# An antibody Fv against a Pseudoalteromonas DUF6916 protein

The target, a DUF6916 domain-containing protein from Pseudoalteromonas: MEKFNYDNLLGIVGSKAKVSAEQGGTELTIDAVERTSLHGNQWDAFCVVMKGSEDCPLMQGTYTLKHDAFDSVELLISPNSSTEYEIHVSRKIAN

The starting antibody: VH: QVQLVQSGAEVKKPGSSVKVSCKAFGGSINNFAISWVRQAPGQGLEWMGRIVPLRGTTNYAQKFQGRVTLIADKSTNTAYMELSSLRSEDTAVYYCAGLYNTLPLELIEIWGQGTMVTVSS VL: DIQMTQSPSSLSASVGDRVTITCRASQGIQFSLAWYQQKPEKAPKSLIYAADFLLSGVPSRFSGSGSGTDFTLTISSLQPEDFATYYCQQYDDFPRTFGGGTKVEIK

The predicted pose of the binder on its target:
């Protein structure tokens, strides 16, 4: 079962996730989880808004995210600013 | 590699001010977040504040609010900490520490060598 | 301000010993905790951030654990160069605050 899903993430808004790449890591706070316009009968879709420290801004890239609620997942993180990031998820609904 | 080099030791009278410099070598100061930490003789570490030079953003410990000013000067690649209204209890070694990230994501923190400031009558 | 309580304040150990140092936060800080090593007359050296991320160049005998309020630094096999004072620091909220330190001395 995929644990990185809309409902699980809503339950942990305000908590921090570890974010890592090959040689190091940082932390981001889960700030919001929102349904996107793609979401519907065909697609399970959402956007995660994350906040980070101004001290160490991330560049766009694929990172490993870790949290007890979803264990570990590799996702593209896109910066909106030096402190705000988005992760977009779209999964086809199998029914 | 990147280094932070601080100004030399100072002896100050009570009521005066001190300005400690922290010059970066091997990288632009705009790539860092610069923290200032002091250590009184025989005591632990005490966080004073932090500046993000690129944006000029500062945060100060409440204990030092109103007496400390953090400055960054890109033209000289140097951060400064100015502490005013000095008291004998401000006698300490003052450290700067630079935090930066190398790609893809390697977090690095480097420390200056420290600057002894002695406040005495 | 978030207070950080370290224990013990000092300990004596021999080369090869496993050493454990603890740090407790006065409120939940999730995992926003760093560990530092300081030798006499020297600047601190950063060891760990985010409770368990080793910084580049830090020997693998150092490890960190914990979340919430209780955190641990472990040195799996103490080496002669590890005799120093160790500090934790929380950076979950401003002001960032240090623990009181733990001095690790040769037995």

The site combines strands bearing Lys16, Lys18, Gly25 and Glu27 with neighbouring loops, one of which presents Glu54, Asp55 and Cys56. Antibody residues are marked VH or VL and numbered sequentially along each chain; unmarked residues belong to the target.

All structures and shifts in binding come from computation, with no measurement to confirm them. Each mutant is compared with the template, the best design so far.

## The strands and the acidic loop

Problem: Were the antibody to carry VL phenylalanine 31 to glycine, how would it fare?

Solution: Likely far worse than the template. The CDR-L1 ring lies against Lys16, Ala17, Lys18 and Glu27, whereas the mutant cannot be placed reliably on the target. Glycine removes the side chain and loosens the backbone, and either effect could contribute.

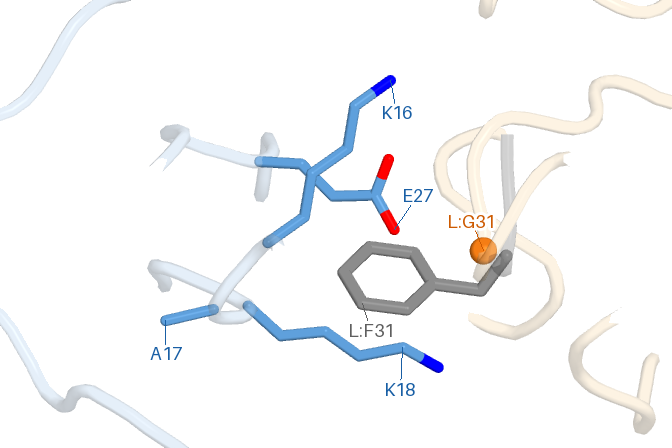
VL phenylalanine 31 (old, gray) to glycine (new, orange), with target residues Lys16, Ala17, Lys18 and Glu27 in blue. Each close-up shows one of several predicted models, with close polar atoms joined by dashes; some don't hold up in repeat predictions, and the text doesn't count them.

Problem: Is VH leucine 105 to glutamate worth pursuing?

Solution: No, it is predicted to bind far worse. This CDR-H3 leucine nestles among Ser20, Gly24, Gly25, Thr26, Leu58 and Tyr63, with a backbone hydrogen bond to Gly24. Glutamate yields no dependable complex, probably because burying a charge here is costly.

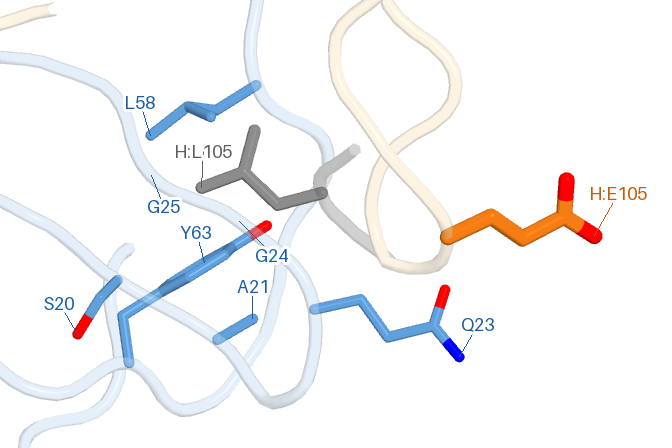
VH leucine 105 to glutamate, overlaid on the template's pose near Gly24, Leu58 and Tyr63.

Problem: Does VH arginine 50 to glutamine make a better binder?

Solution: No, the prediction is a much worse one. The CDR-H2 arginine rests against Asp55 and forms a salt bridge with it. The mutant's position is uncertain, which suggests that a shorter, neutral side chain cannot replace that charge pairing.

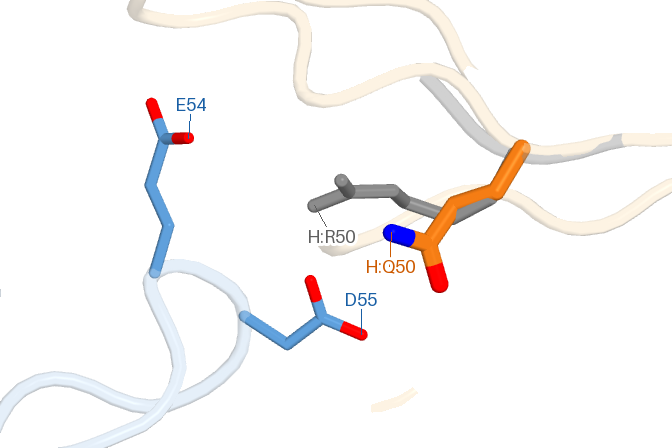
VH arginine 50 to glutamine, overlaid on the template's pose beside Glu54 and Asp55.

Problem: How would the antibody fare with VH arginine 55 to lysine and VH proline 104 to asparagine?

Solution: Likely worse than the template. In CDR-H2, lysine still touches Glu54 and hydrogen-bonds to Ser82, but loses arginine's salt bridge to Glu54. In CDR-H3, asparagine meets Gln23 where proline meets Ala21. VH Leu105 also loses its backbone bond to Gly24, and VH Leu107 leaves Cys56. Either the missing bridge or a less rigid loop could be responsible.

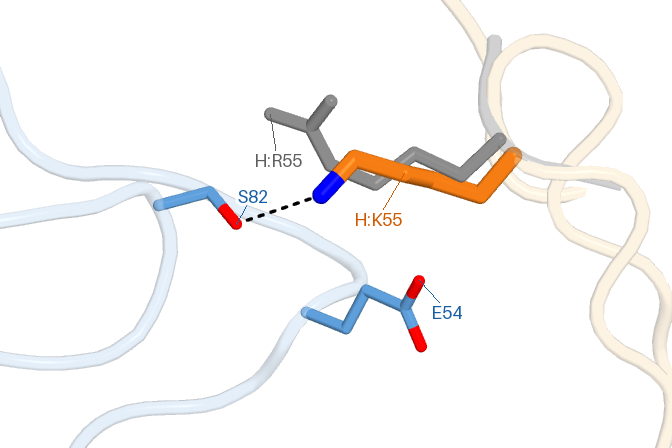
VH arginine 55 to lysine, with Glu54 and Ser82.

## The surface around Gly25

Problem: Is VH leucine 107 to isoleucine, together with VL tyrosine 49 to histidine, worth pursuing?

Solution: Yes, it is predicted to bind better, and it becomes the template. In CDR-H3, isoleucine touches Cys56 just as leucine does. The framework histidine keeps tyrosine's hydrogen bond to the Gly25 backbone but no longer packs against that residue. These contacts do not explain the gain.

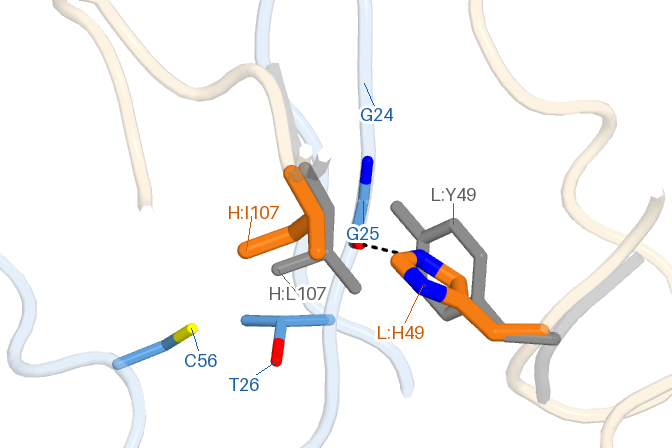
VL tyrosine 49 to histidine and VH leucine 107 to isoleucine, with Gly24, Gly25, Thr26 and Cys56.

Problem: Do VL isoleucine 29 to threonine and VL phenylalanine 53 to serine improve the binder?

Solution: No, it is predicted to be far worse. The CDR-L1 isoleucine only grazes Lys16, while the CDR-L2 phenylalanine covers Lys18, Ser20, Gly25 and Thr26. No convincing arrangement emerges for the mutant. Serine may leave that surface bare, or threonine may unsettle CDR-L1 from within.

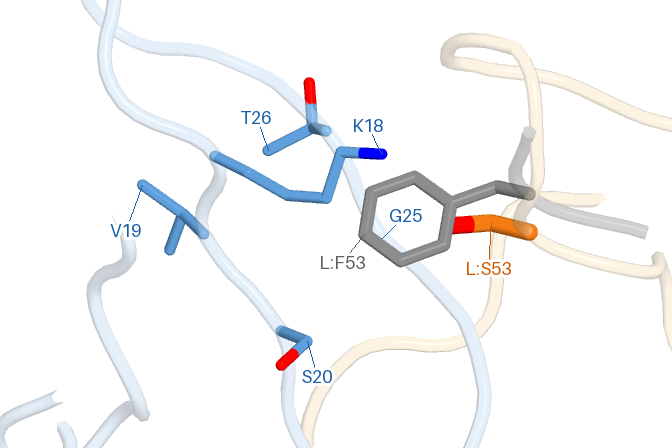
VL phenylalanine 53 to serine, with Lys18, Ser20, Gly25 and Thr26.

Problem: Were the antibody to carry VH leucine 103 to valine and VL phenylalanine 53 to tyrosine, how would it compare?

Solution: Likely worse than the template. Valine preserves the CDR-H3 contact with Met59. Tyrosine, however, touches Gly24 instead of phenylalanine's broader patch, and VH Leu105 loses Ser20. The added hydroxyl may displace the ring, though valine could share the blame.

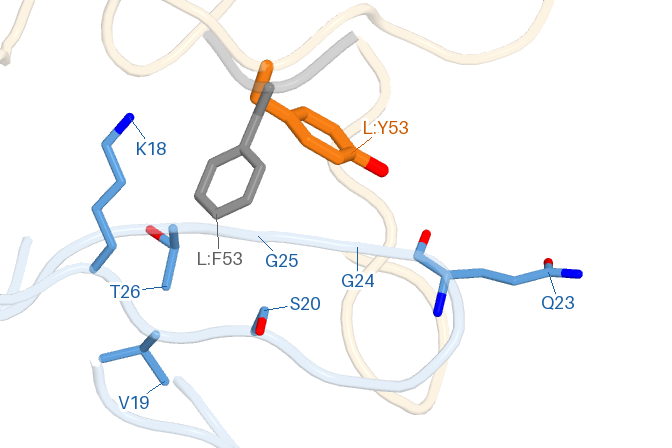
VL phenylalanine 53 to tyrosine, with Lys18, Ser20, Gly24 and Gly25.

Problem: Is VH asparagine 101 to aspartate, with VH leucine 105 to aspartate, worth taking further?

Solution: No, computed binding is far worse. The asparagine only skims Cys56, Pro57 and Leu58, while the leucine sits against Leu58, Tyr63 and their neighbours. The mutant has no reliable placement. As with glutamate, a charge in the leucine's place is a plausible cause, although this pair does not isolate it.

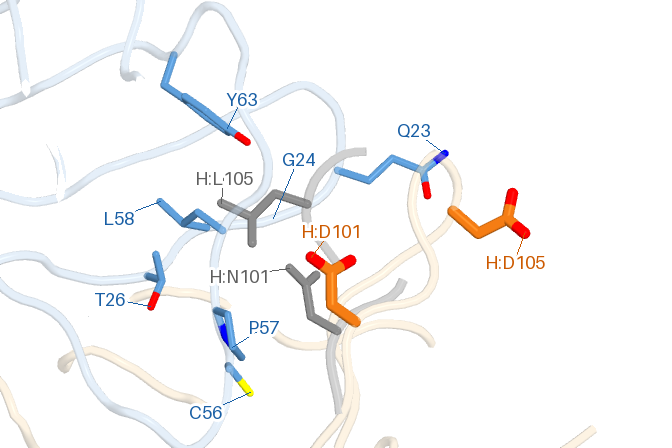
VH asparagine 101 and leucine 105, each to aspartate, overlaid on the template's pose near Pro57, Leu58 and Tyr63.

Problem: Does VH leucine 105 to phenylalanine make a better binder?

Solution: No, a far worse one is predicted. Leucine's close fit gives way to an uncertain complex, even though the side chain stays nonpolar. Taken with the acidic mutants, this suggests that size and shape matter here along with hydrophobicity.

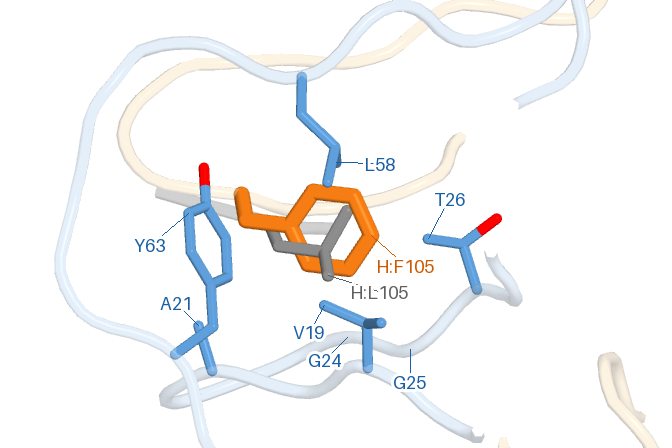
VH leucine 105 to phenylalanine, with Gly24, Thr26, Leu58 and Tyr63.

## Lys16, Lys18 and their surroundings

Problem: How would VL alanine 50 to leucine fare?

Solution: Likely better than the template, which it now replaces. Alanine offers a backbone hydrogen bond to Lys18. Leucine keeps it and reaches from CDR-L2 to Gly25, Thr26 and Glu27. Filling this space apparently outweighs the loss of VL Tyr91's hydrogen bond and packing with Glu27.

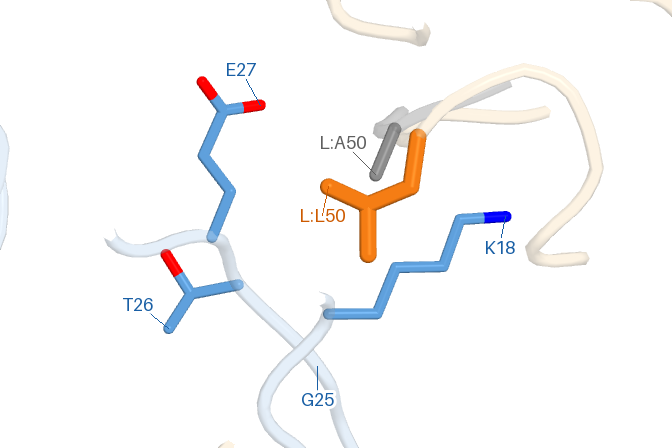
VL alanine 50 to leucine, with Lys18, Gly25, Thr26 and Glu27.

Problem: Is VH glutamate 106 to leucine, with VL phenylalanine 53 to glutamate, worth pursuing?

Solution: Yes, modelled binding improves, and both changes join the template. VH Leu106 packs against Gln23, which the old glutamate scarcely reaches. VL Glu53 trades the ring's current contacts, Gly24 and Gly25, for a salt bridge to Lys18. Either added packing or better charge matching could account for the gain.

The neighbours adjust too. VH Leu99 meets Asp55, VL Gln30 bonds to the Gly14 backbone, VL His49 exchanges its Gly25 hydrogen bond for packing, and VH Leu105 leaves Gly25 and Thr26.

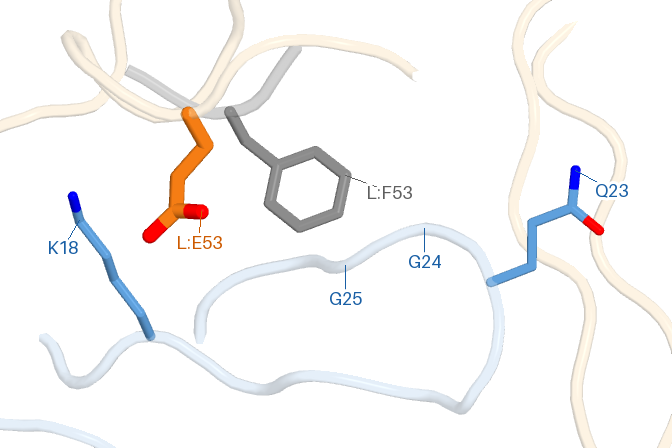
VL phenylalanine 53 to glutamate, with Lys18, Gln23, Gly24 and Gly25.

Problem: Does VL aspartate 92 to histidine improve the binder?

Solution: No, it is expected to bind worse. The CDR-L3 salt bridge to Lys16 becomes a hydrogen bond. VL Leu50 picks up Gly25, but VH Leu99 loses Asp55 and VL Gln30 loses Gly14. A mostly neutral histidine seems a poorer partner for lysine than a carboxylate.

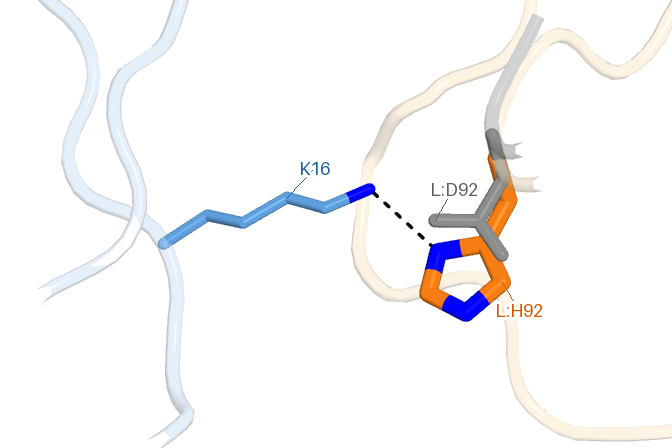
VL aspartate 92 to histidine, with Lys16.

Problem: Were the antibody to carry VL aspartate 52 to histidine, how would it fare?

Solution: Likely far worse than the template. This CDR-L2 aspartate forms a salt bridge with Lys18, and with histidine no trustworthy binding geometry appears. The adjacent VL Glu53 apparently cannot make up for the lost charge or the added bulk.

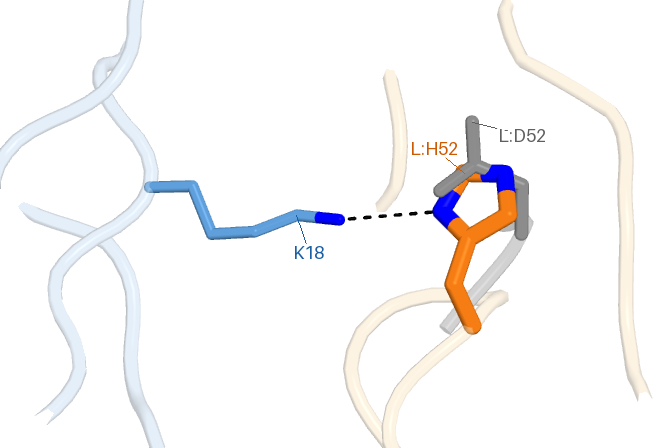
VL aspartate 52 to histidine, with Lys18.

Problem: Is VH leucine 99 to isoleucine, with VL aspartate 52 to proline, worth taking further?

Solution: No, it is predicted to bind far worse. In CDR-H3, isoleucine loses leucine's contact with Asp55 and finds no lasting substitute. Proline gives up the salt bridge and merely brushes Lys18. VL Leu50 shifts from Lys18 to Gly25, VL His49 loses Gly25, and VL Gln30 loses Gly14. Lost charge, a constrained backbone and altered branching may all contribute.

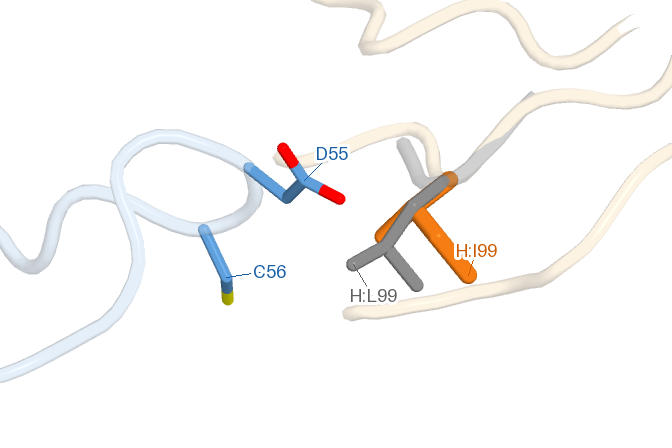
VH leucine 99 to isoleucine, with Asp55 and Cys56.

Problem: Do VL serine 32 to methionine and VL aspartate 52 to glutamate make a better binder?

Solution: No, the prediction is a far worse one. In CDR-L1, methionine replaces serine's hydrogen bonds to Lys16 and Glu27 with packing. Glutamate keeps aspartate's charge yet loses the bridge, hardly meeting Lys18. VL Asp92's bridge to Lys16 and VL Gln30's bond to Gly14 also disappear. Either longer side chain may disrupt this polar network.

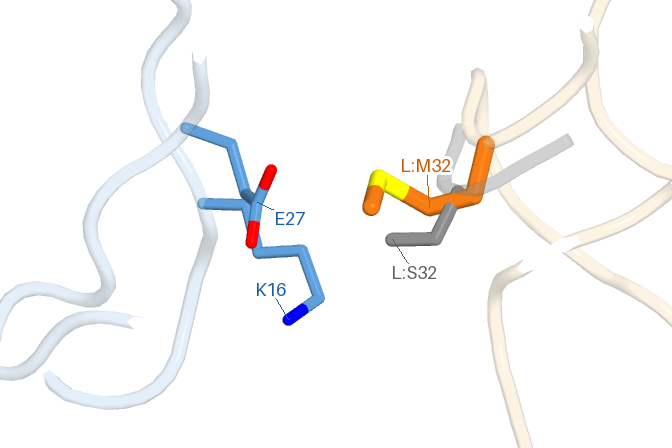
VL serine 32 to methionine, with Lys16 and Glu27.

## The whole interface

The best design overall: VH: QVQLVQSGAEVKKPGSSVKVSCKAFGGSINNFAISWVRQAPGQGLEWMGRIVPLRGTTNYAQKFQGRVTLIADKSTNTAYMELSSLRSEDTAVYYCAGLYNTLPLLIIEIWGQGTMVTVSS VL: DIQMTQSPSSLSASVGDRVTITCRASQGIQFSLAWYQQKPEKAPKSLIHLADELLSGVPSRFSGSGSGTDFTLTISSLQPEDFATYYCQQYDDFPRTFGGGTKVEIK

It carries VH glutamate 106 to leucine, VH leucine 107 to isoleucine, VL tyrosine 49 to histidine, VL alanine 50 to leucine and VL phenylalanine 53 to glutamate. It is predicted to bind far better than the starting antibody, through a confidently modelled interface.

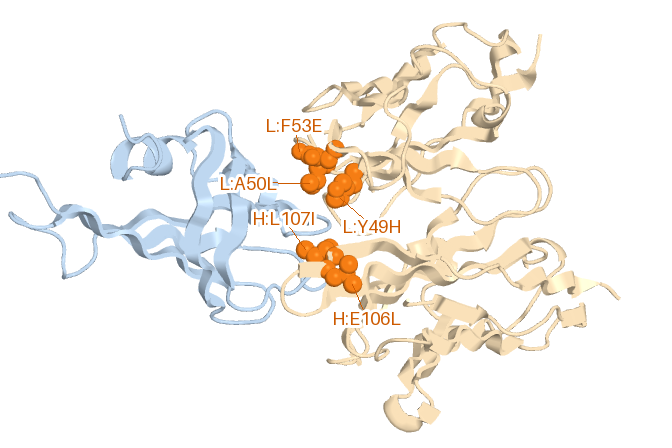
The final complex, with the target pale blue, the antibody pale orange and the changed side chains as orange spheres.

What does this target want? The predictions favor complementary charges: acids at VL 52 and VL 92 facing Lys18 and Lys16, and arginine at VH 50 facing Asp55. Glutamate at VL 53 for Lys18 and arginine at VH 55 for Glu54 fit that pattern, though their evidence comes from paired changes. The same caution applies to VH Leu106, VH Ile107, VL His49 and the small, polar VL Ser32.

For packing, the predictions favor an aromatic ring at VL 31 and leucines at VL 50 and VH 105. The last of these ends up against Glu22, with a backbone bond to Gln23, so its exact seat varies with its neighbours. They argue against stripping the side chain from VL 31, putting an acid or a bulky ring at VH 105, and giving up established salt bridges, especially that of VL Asp52, for which no tested mutant offers a good substitute.